Editing a nanobody against a Microbacteriaceae antitoxin Xre/MbcA/ParS toxin-binding domain-containing protein

Target sequence: MNASLLGQDDPGNLVREGLERDTVAVREALRAVWIGPVIDRWLQSSNAFLDGARPIDVLMANDLKSVMDTVGQEVGGGYQ

Starting nanobody (both chains are numbered sequentially): QVQLVESGGGLVQPGGSLRLSCAASGFTFSDYIFNWYRQVPGQGLEWVTSIRTNGRTRYADSVKGRFTVSRDNPKSTVSLQMNSLKPEDTGVYYCMAYHYDDYPILHWGQGTQVTVSS

Computed backbone of the complex, before any changes:
Amino acid sequence: MNASLLGQDDPGNLVREGLERDTVAVREALRAVWIGPVIDRWLQSSNAFLDGARPIDVLMANDLKSVMDTVGQEVGGGYQ
Amino acid sequence: QVQLVESGGGLVQPGGSLRLSCAASGFTFSDYIFNWYRQVPGQGLEWVTSIRTNGRTRYADSVKGRFTVSRDNPKSTVSLQMNSLKPEDTGVYYCMAYHYDDYPILHWGQGTQVTVSS
């Protein structure tokens, strides 16, 4: 019996659950400036702050911090 | 049918090197984004690196400068060159792939064990 297939050790479940949770966090932060469809397009669009990666691909890589830093640029109006 | 098969794991001394391979079949390889993850059984899953459809790469800070991911589209293979290995790199390494336009569908290999120990 493979414990990774029966529980929270399954890599697929871990990534999927993390992605769902992280996407909610990103959407909540962006609702201050955008409606849902715009947020969805942003998640799937290449982003210069992420070295050309799409935010969704970076979330897939379990790197919420980098995506939330990028969200801070969008919401904060980035004077730099 | 998408299949991913990892290979190249083993036991190596600290400071040593290993090269992992992920052989992919059943899809148009060039349309897929590939990731490597690692896990100690019973522990959380740690993202290691990704390589995008255009060949650009990202690395976790813990492996940056020591690991190099590459893809060989003609051979449908992704490789992970791991240099200067440390005991903390020990784990089961999984190859994961998804289509650029269909990211909810994830494909996983079965994993290959890497053990760094004297």

Structures and binding changes alike come from a model's prediction of each variant's interface, not from measurement.

1. What does N35A/R52T/R56N/Y98R do? Binder N35 in CDR1 grazes target A61, R52 and R56 in CDR2 engage target D51, and Y98 in CDR3 hydrogen-bonds to target D57. Prediction: Binding weakens greatly and the pose shifts. Binder R98 rests on target M60, but the bonds to target D51 and D57 vanish, a likely cost. The start remains the running best.

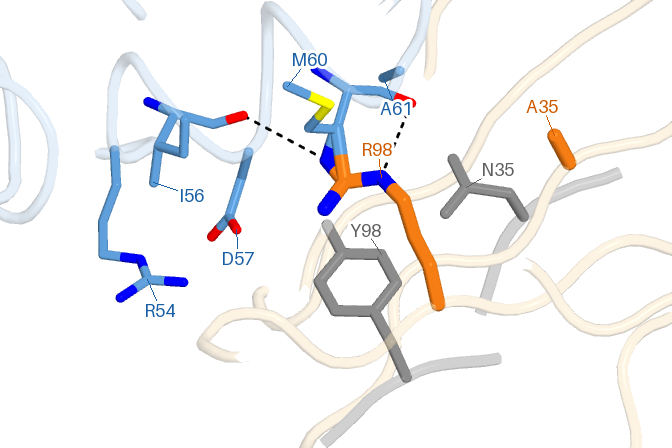
Y98R and N35A beside target D57, M60 and A61, with old side chains gray, new ones orange and target residues blue. Throughout, dashed lines are the polar contacts of just the one model drawn; the text follows the consensus of the predictions, so the two can differ.

2. How does M96A/Y98K fare, given that both CDR3 residues lie against target M60? Prediction: The modelled interface deteriorates sharply, leaving no reliable pose. Shrinking one side chain and charging the other may strip that methionine of nonpolar cover.

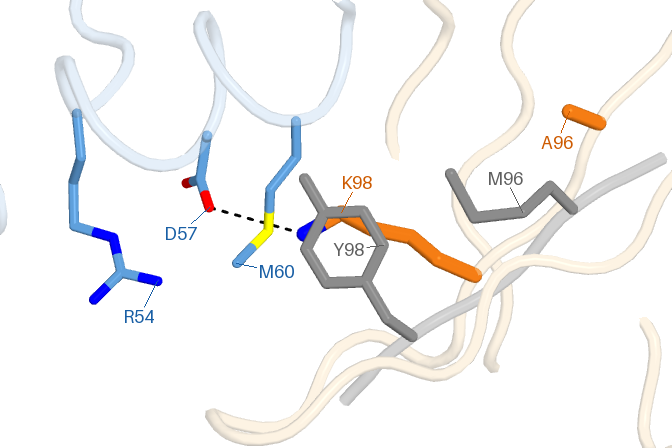
Y98K and M96A near target R54, D57 and M60.

3. Binder Y100 in CDR3 leans on target R54 and bonds to it through the binder backbone. What follows from Y100H? Prediction: Binding is about the same, and the edit is not kept. The packing goes but the hydrogen bond stays, suggesting that the side chain matters little.

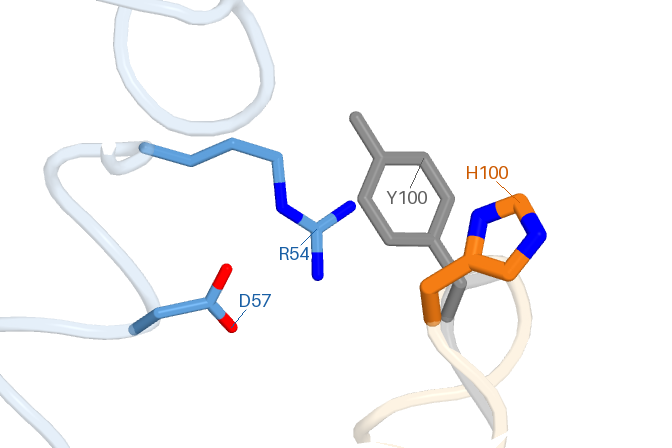
Y100H beside target R54 and D57.

4. What happens with R56K/L106T? Binder R56 forms a salt bridge with target D51, while L106 in CDR3 contacts target V15 and M60. Prediction: The modelled interface improves, making this the running best. Binder K56 keeps the bridge and adds packing, T106 only brushes target M60, and framework L45 reaches target L14. Lysine may fit the aspartate better, though neither edit is tested alone.

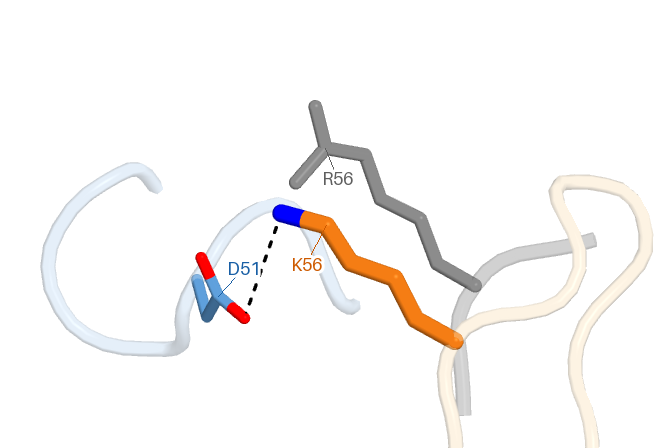
R56K beside target D51.

5. Does P104L matter, at a CDR3 position with no steady target contact? Prediction: It is expected to strengthen binding and joins the running best. Leucine makes no steady contact either, but binder M96 gains packing against target M60. The effect may be indirect, perhaps because replacing a rigid proline lets the loop settle.

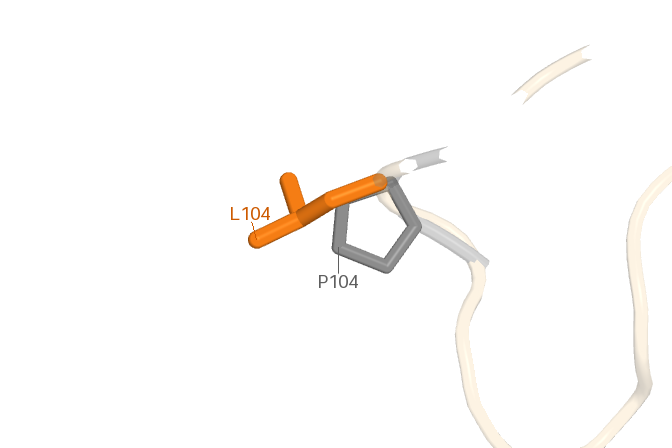
P104L, with no target residue close enough to draw.

6. What comes of I33L/N35I/Y100K/Y103Q? The CDR1 pair touches the target lightly, binder Y100 meets target R54, and Y103 in CDR3 spans target L19, Q44, I56 and M60. Prediction: Binding becomes far weaker, with no dependable placement. Losing an aromatic ring from that largely nonpolar patch is one possible cause.

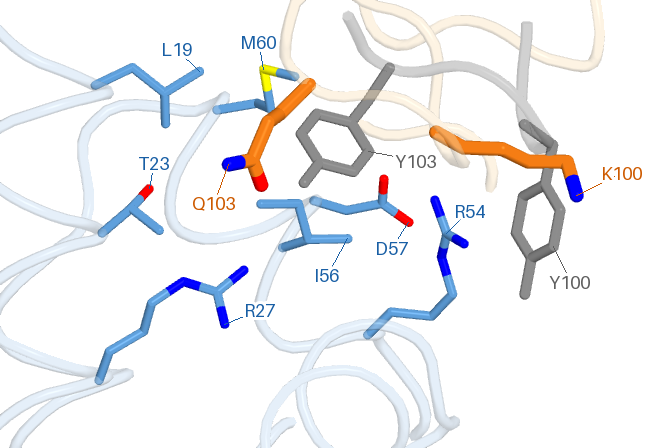
Y103Q and Y100K among target L19, R54, I56 and M60.

7. Binder S50 in CDR2 skims target A61, and binder Y100 contacts target R54. What does S50D/Y100T change? Prediction: The modelled interface holds level, and the running best stands. Binder D50 grazes target D57, and binder R52 loses its bond to target D51. Threonine preserves the backbone bond to target R54, which apparently needs no ring.

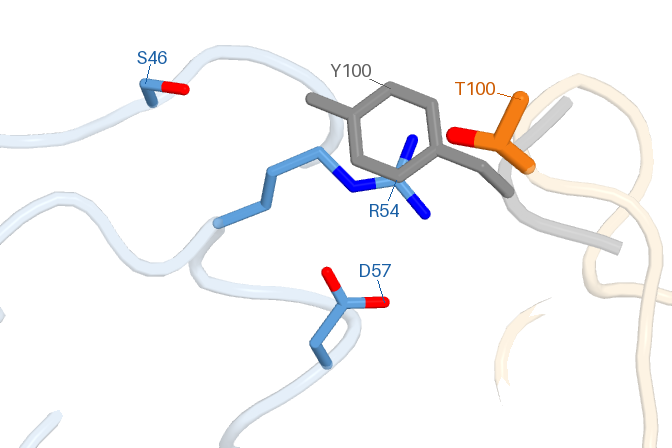
Y100T near target S46, R54 and D57.

8. What if Y103H alone replaces the tyrosine covering target L19, Q44, I56 and M60? Prediction: Binding is essentially unchanged, so tyrosine stays. Histidine packs only against target I56, and binder M96 loses its packing on target M60. The thinner contacts do not explain this tolerance.

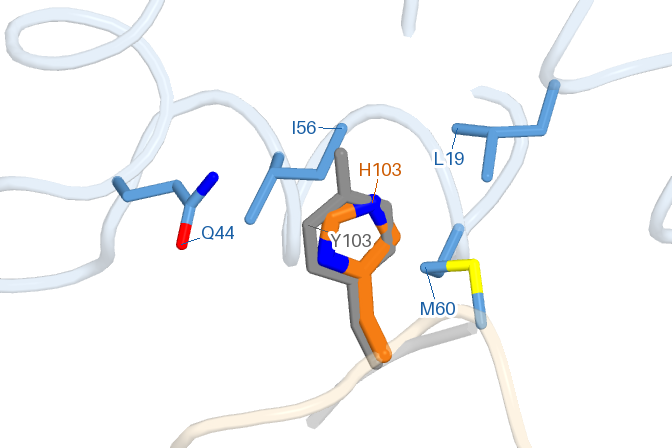
Y103H among target L19, Q44, I56 and M60.

9. How does F29L/N54D/Y100H/D101R, spread over all three CDRs, compare? Only binder Y100 has a steady partner, target R54. Prediction: This variant strengthens modelled binding and becomes the running best. Binder H100 keeps the backbone bond, and R101 brushes target Q44. In CDR2, R58 gains a hydrogen bond to the backbone of target D57, while R52 releases target D51 and A53. That rearrangement may help, but no single edit can be credited.

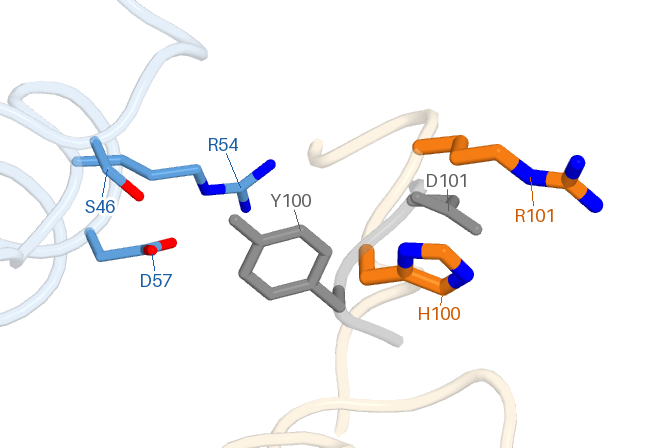
Y100H and D101R near target S46, R54 and D57.

10. What does I33Q/R52Y/R58L/H100D bring? Binder I33 and R52 touch the target lightly, while R58 and H100 bond to target D57 and R54, respectively. Prediction: The modelled interface deteriorates greatly as the nanobody shifts. Binder Y52 meets target D57, but L58 has no steady partner. Leucine cannot replace arginine's side-chain hydrogen bonding, which may contribute.

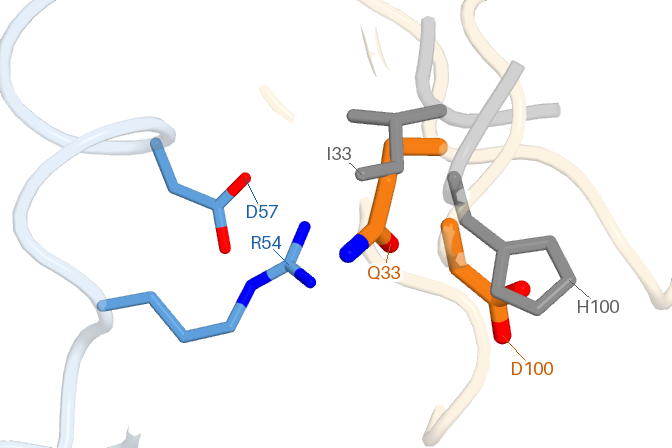
H100D and I33Q beside target R54 and D57.

11. And I33A/Y98S/H100Q/Y103F? Binder I33, Y98 and H100 sit around target R54 and D57, and Y103 covers the patch around target I56. Prediction: Much weaker binding is expected, in a shifted pose. Binder F103 keeps most of its patch, but S98 and Q100 lack the hydrogen bonds to target D57 and R54, plausibly loosening CDR3.

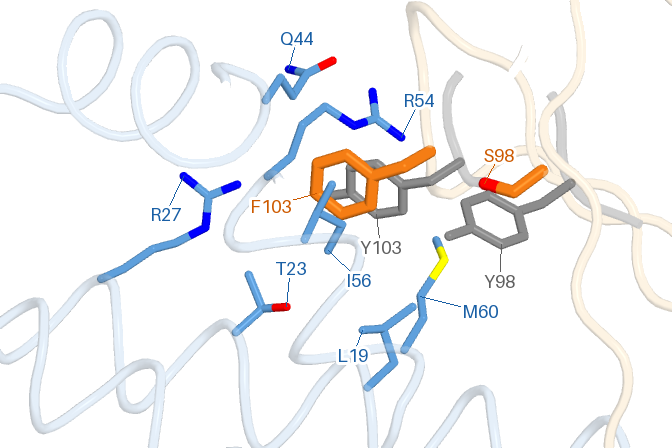
Y103F and Y98S among target L19, Q44, I56 and M60.

12. Binder H100 bonds to target R54, and R101 grazes target Q44. What does reverting them with H100Y/R101D do? Prediction: Binding stays about level, and the reversal is not adopted. Tyrosine packs against target R54 again, while binder R58 trades its bond to target D57 for a salt bridge with target D63. The two arrangements seem comparable.

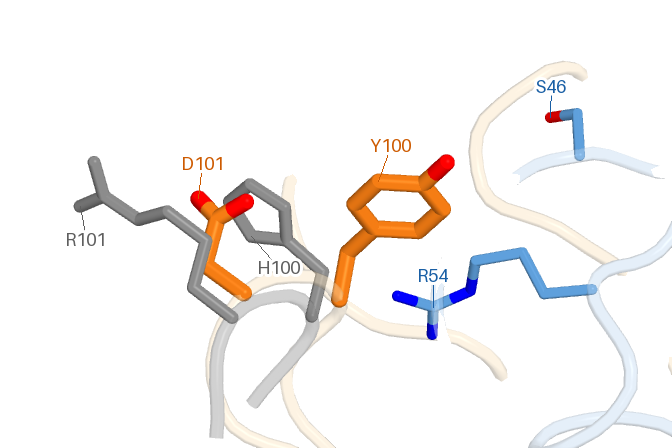
H100Y and R101D beside target S46 and R54.

13. What results from Y98F/Y103R? Both tyrosines contact target M60, and binder Y98 also bonds to target D57. Prediction: The modelled interface deteriorates and the pose moves. Binder F98 still packs but has no hydroxyl for the bond. Binder R103 forms a salt bridge with target D57 yet sits near the like charge of target R54. Either drawback could matter.

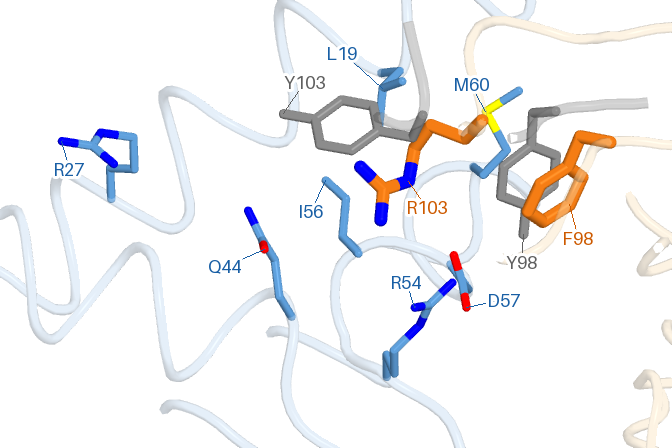
Y103R and Y98F near target R54, I56, D57 and M60.

14. How does I33L/R58K/H100F/R101T turn out? Binder R58 and H100 bond to target D57 and R54, while the other two make glancing contacts. Prediction: Binding weakens markedly, with a displaced pose. Binder L33 presses on target D57, F100 keeps the backbone bond, and K58 pairs with target D63. Arginine made a similar switch harmlessly in variant 12, so the cause is unclear.

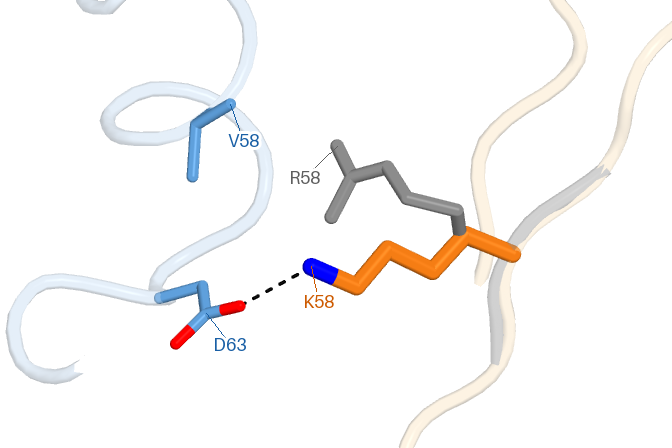
R58K near target V58 and D63, with the old binder laid onto the new pose.

15. What about N35F/K56D/Y98T/Y103L? Binder K56 bonds to the backbone of target D51, and the other three border target M60. Prediction: The modelled interface deteriorates severely, and the nanobody docks differently. Binder F35 meets target M60, D56 pairs with target R54, L103 lies on target L43 and I56, and T98 loses steady contact. Reversing a charge while removing two tyrosines probably undermines the original fit.

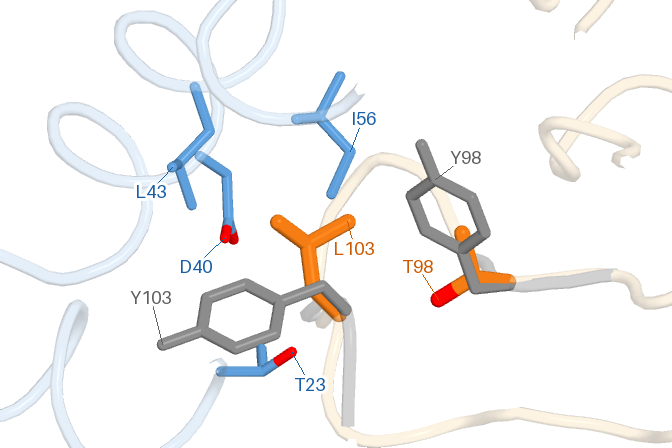
Y103L and Y98T near target T23, D40, L43 and I56, with the old binder laid onto the new pose.

16. Binder Y98 bonds to target D57 and rests on target M60. What does Y98L do alone? Prediction: It greatly weakens modelled binding and shifts the pose. Leucine touches both partners but cannot supply the hydrogen bond, suggesting that nonpolar bulk is not enough.

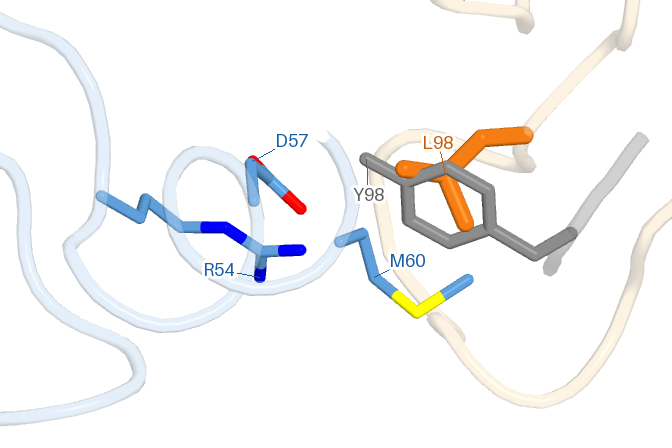
Y98L beside target R54, D57 and M60.

17. What follows from R58D/Y98L, at two binder positions that hydrogen-bond to target D57? Prediction: Binding falls steeply, and no trustworthy pose emerges. Beyond the cost of Y98L, the new aspartate may be repelled by target D57 and D63.

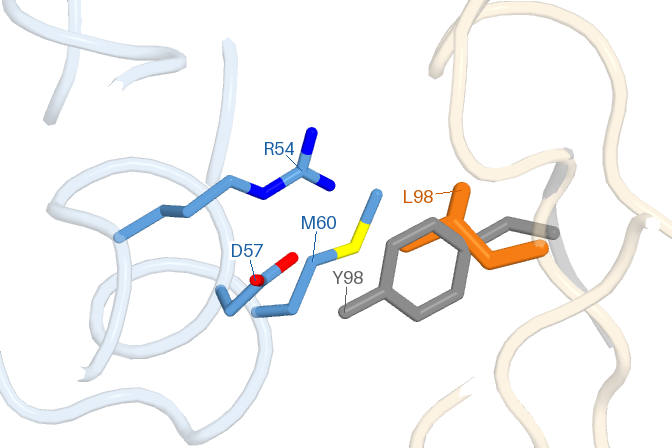
Y98L near target R54, D57 and M60, with the variant laid onto the earlier design's pose.

18. How does Y98N/R101K fare, where binder Y98 engages target D57 and M60, and R101 skims target Q44? Prediction: The modelled interface deteriorates substantially and the pose shifts. Binder N98 retains both the bond and the packing, while K101 brushes target R54. Tyrosine's reach and ring may therefore matter too, although the edits are not separated.

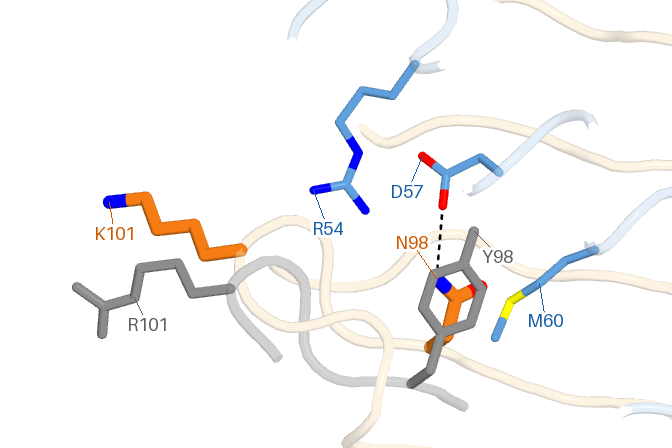
Y98N and R101K beside target R54, D57 and M60.

19. What does I33T/N35D/R58E/Y103H do? The CDR1 pair grazes target R54, D57 and M60, binder R58 bonds to target D57, and Y103 covers the patch around target I56. Prediction: Binding is far weaker, without a reliable pose. Since Y103H was tolerated earlier, the new acids near target D57 are likelier causes.

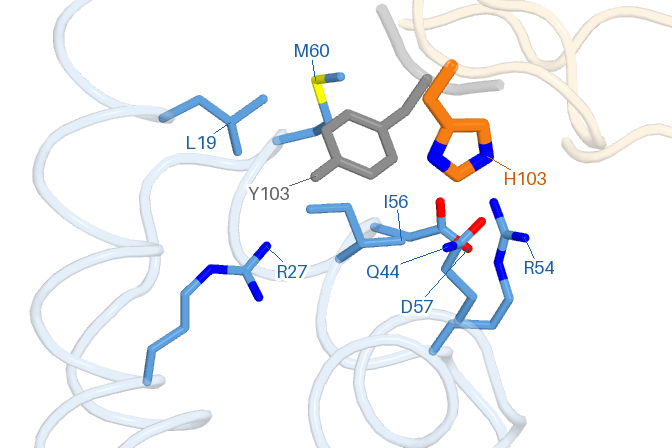
Y103H among target L19, Q44, I56 and M60, with the variant laid onto the earlier design's pose.

The overall best is variant 9, which carries F29L/N54D/R56K/Y100H/D101R/P104L/L106T and is predicted to bind far more strongly than the start.

Final sequence: QVQLVESGGGLVQPGGSLRLSCAASGFTLSDYIFNWYRQVPGQGLEWVTSIRTDGKTRYADSVKGRFTVSRDNPKSTVSLQMNSLKPEDTGVYYCMAYHHRDYLITHWGQGTQVTVSS

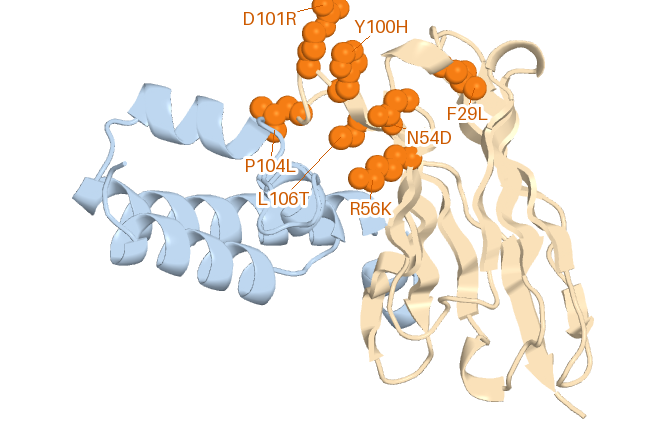
The final complex, with the target pale blue, the binder pale orange and side chains that differ from the start as orange spheres.

Against this target, the predictions favor tyrosine at binder position 98, combining a hydrogen bond to target D57 with a ring against target M60. Binder position 103 suits tyrosine, or histidine, over target I56. The unedited framework residues Y37, L45, W47, Y94 and W108 supply large, mostly nonpolar surfaces for target P11, G12, V15 and A61.

In CDR2, the predictions favor lysine at 56 and arginine at 58, which bond to the backbone of target D51 and D57. Binder position 100 holds target R54 through its own backbone and accepts tyrosine, histidine or threonine, while leucine at 104 seems to help indirectly. The predictions disfavor replacing binder Y98 and, on the less certain evidence of combined edits, replacing binder R58 or placing acids at binder positions 35 and 56.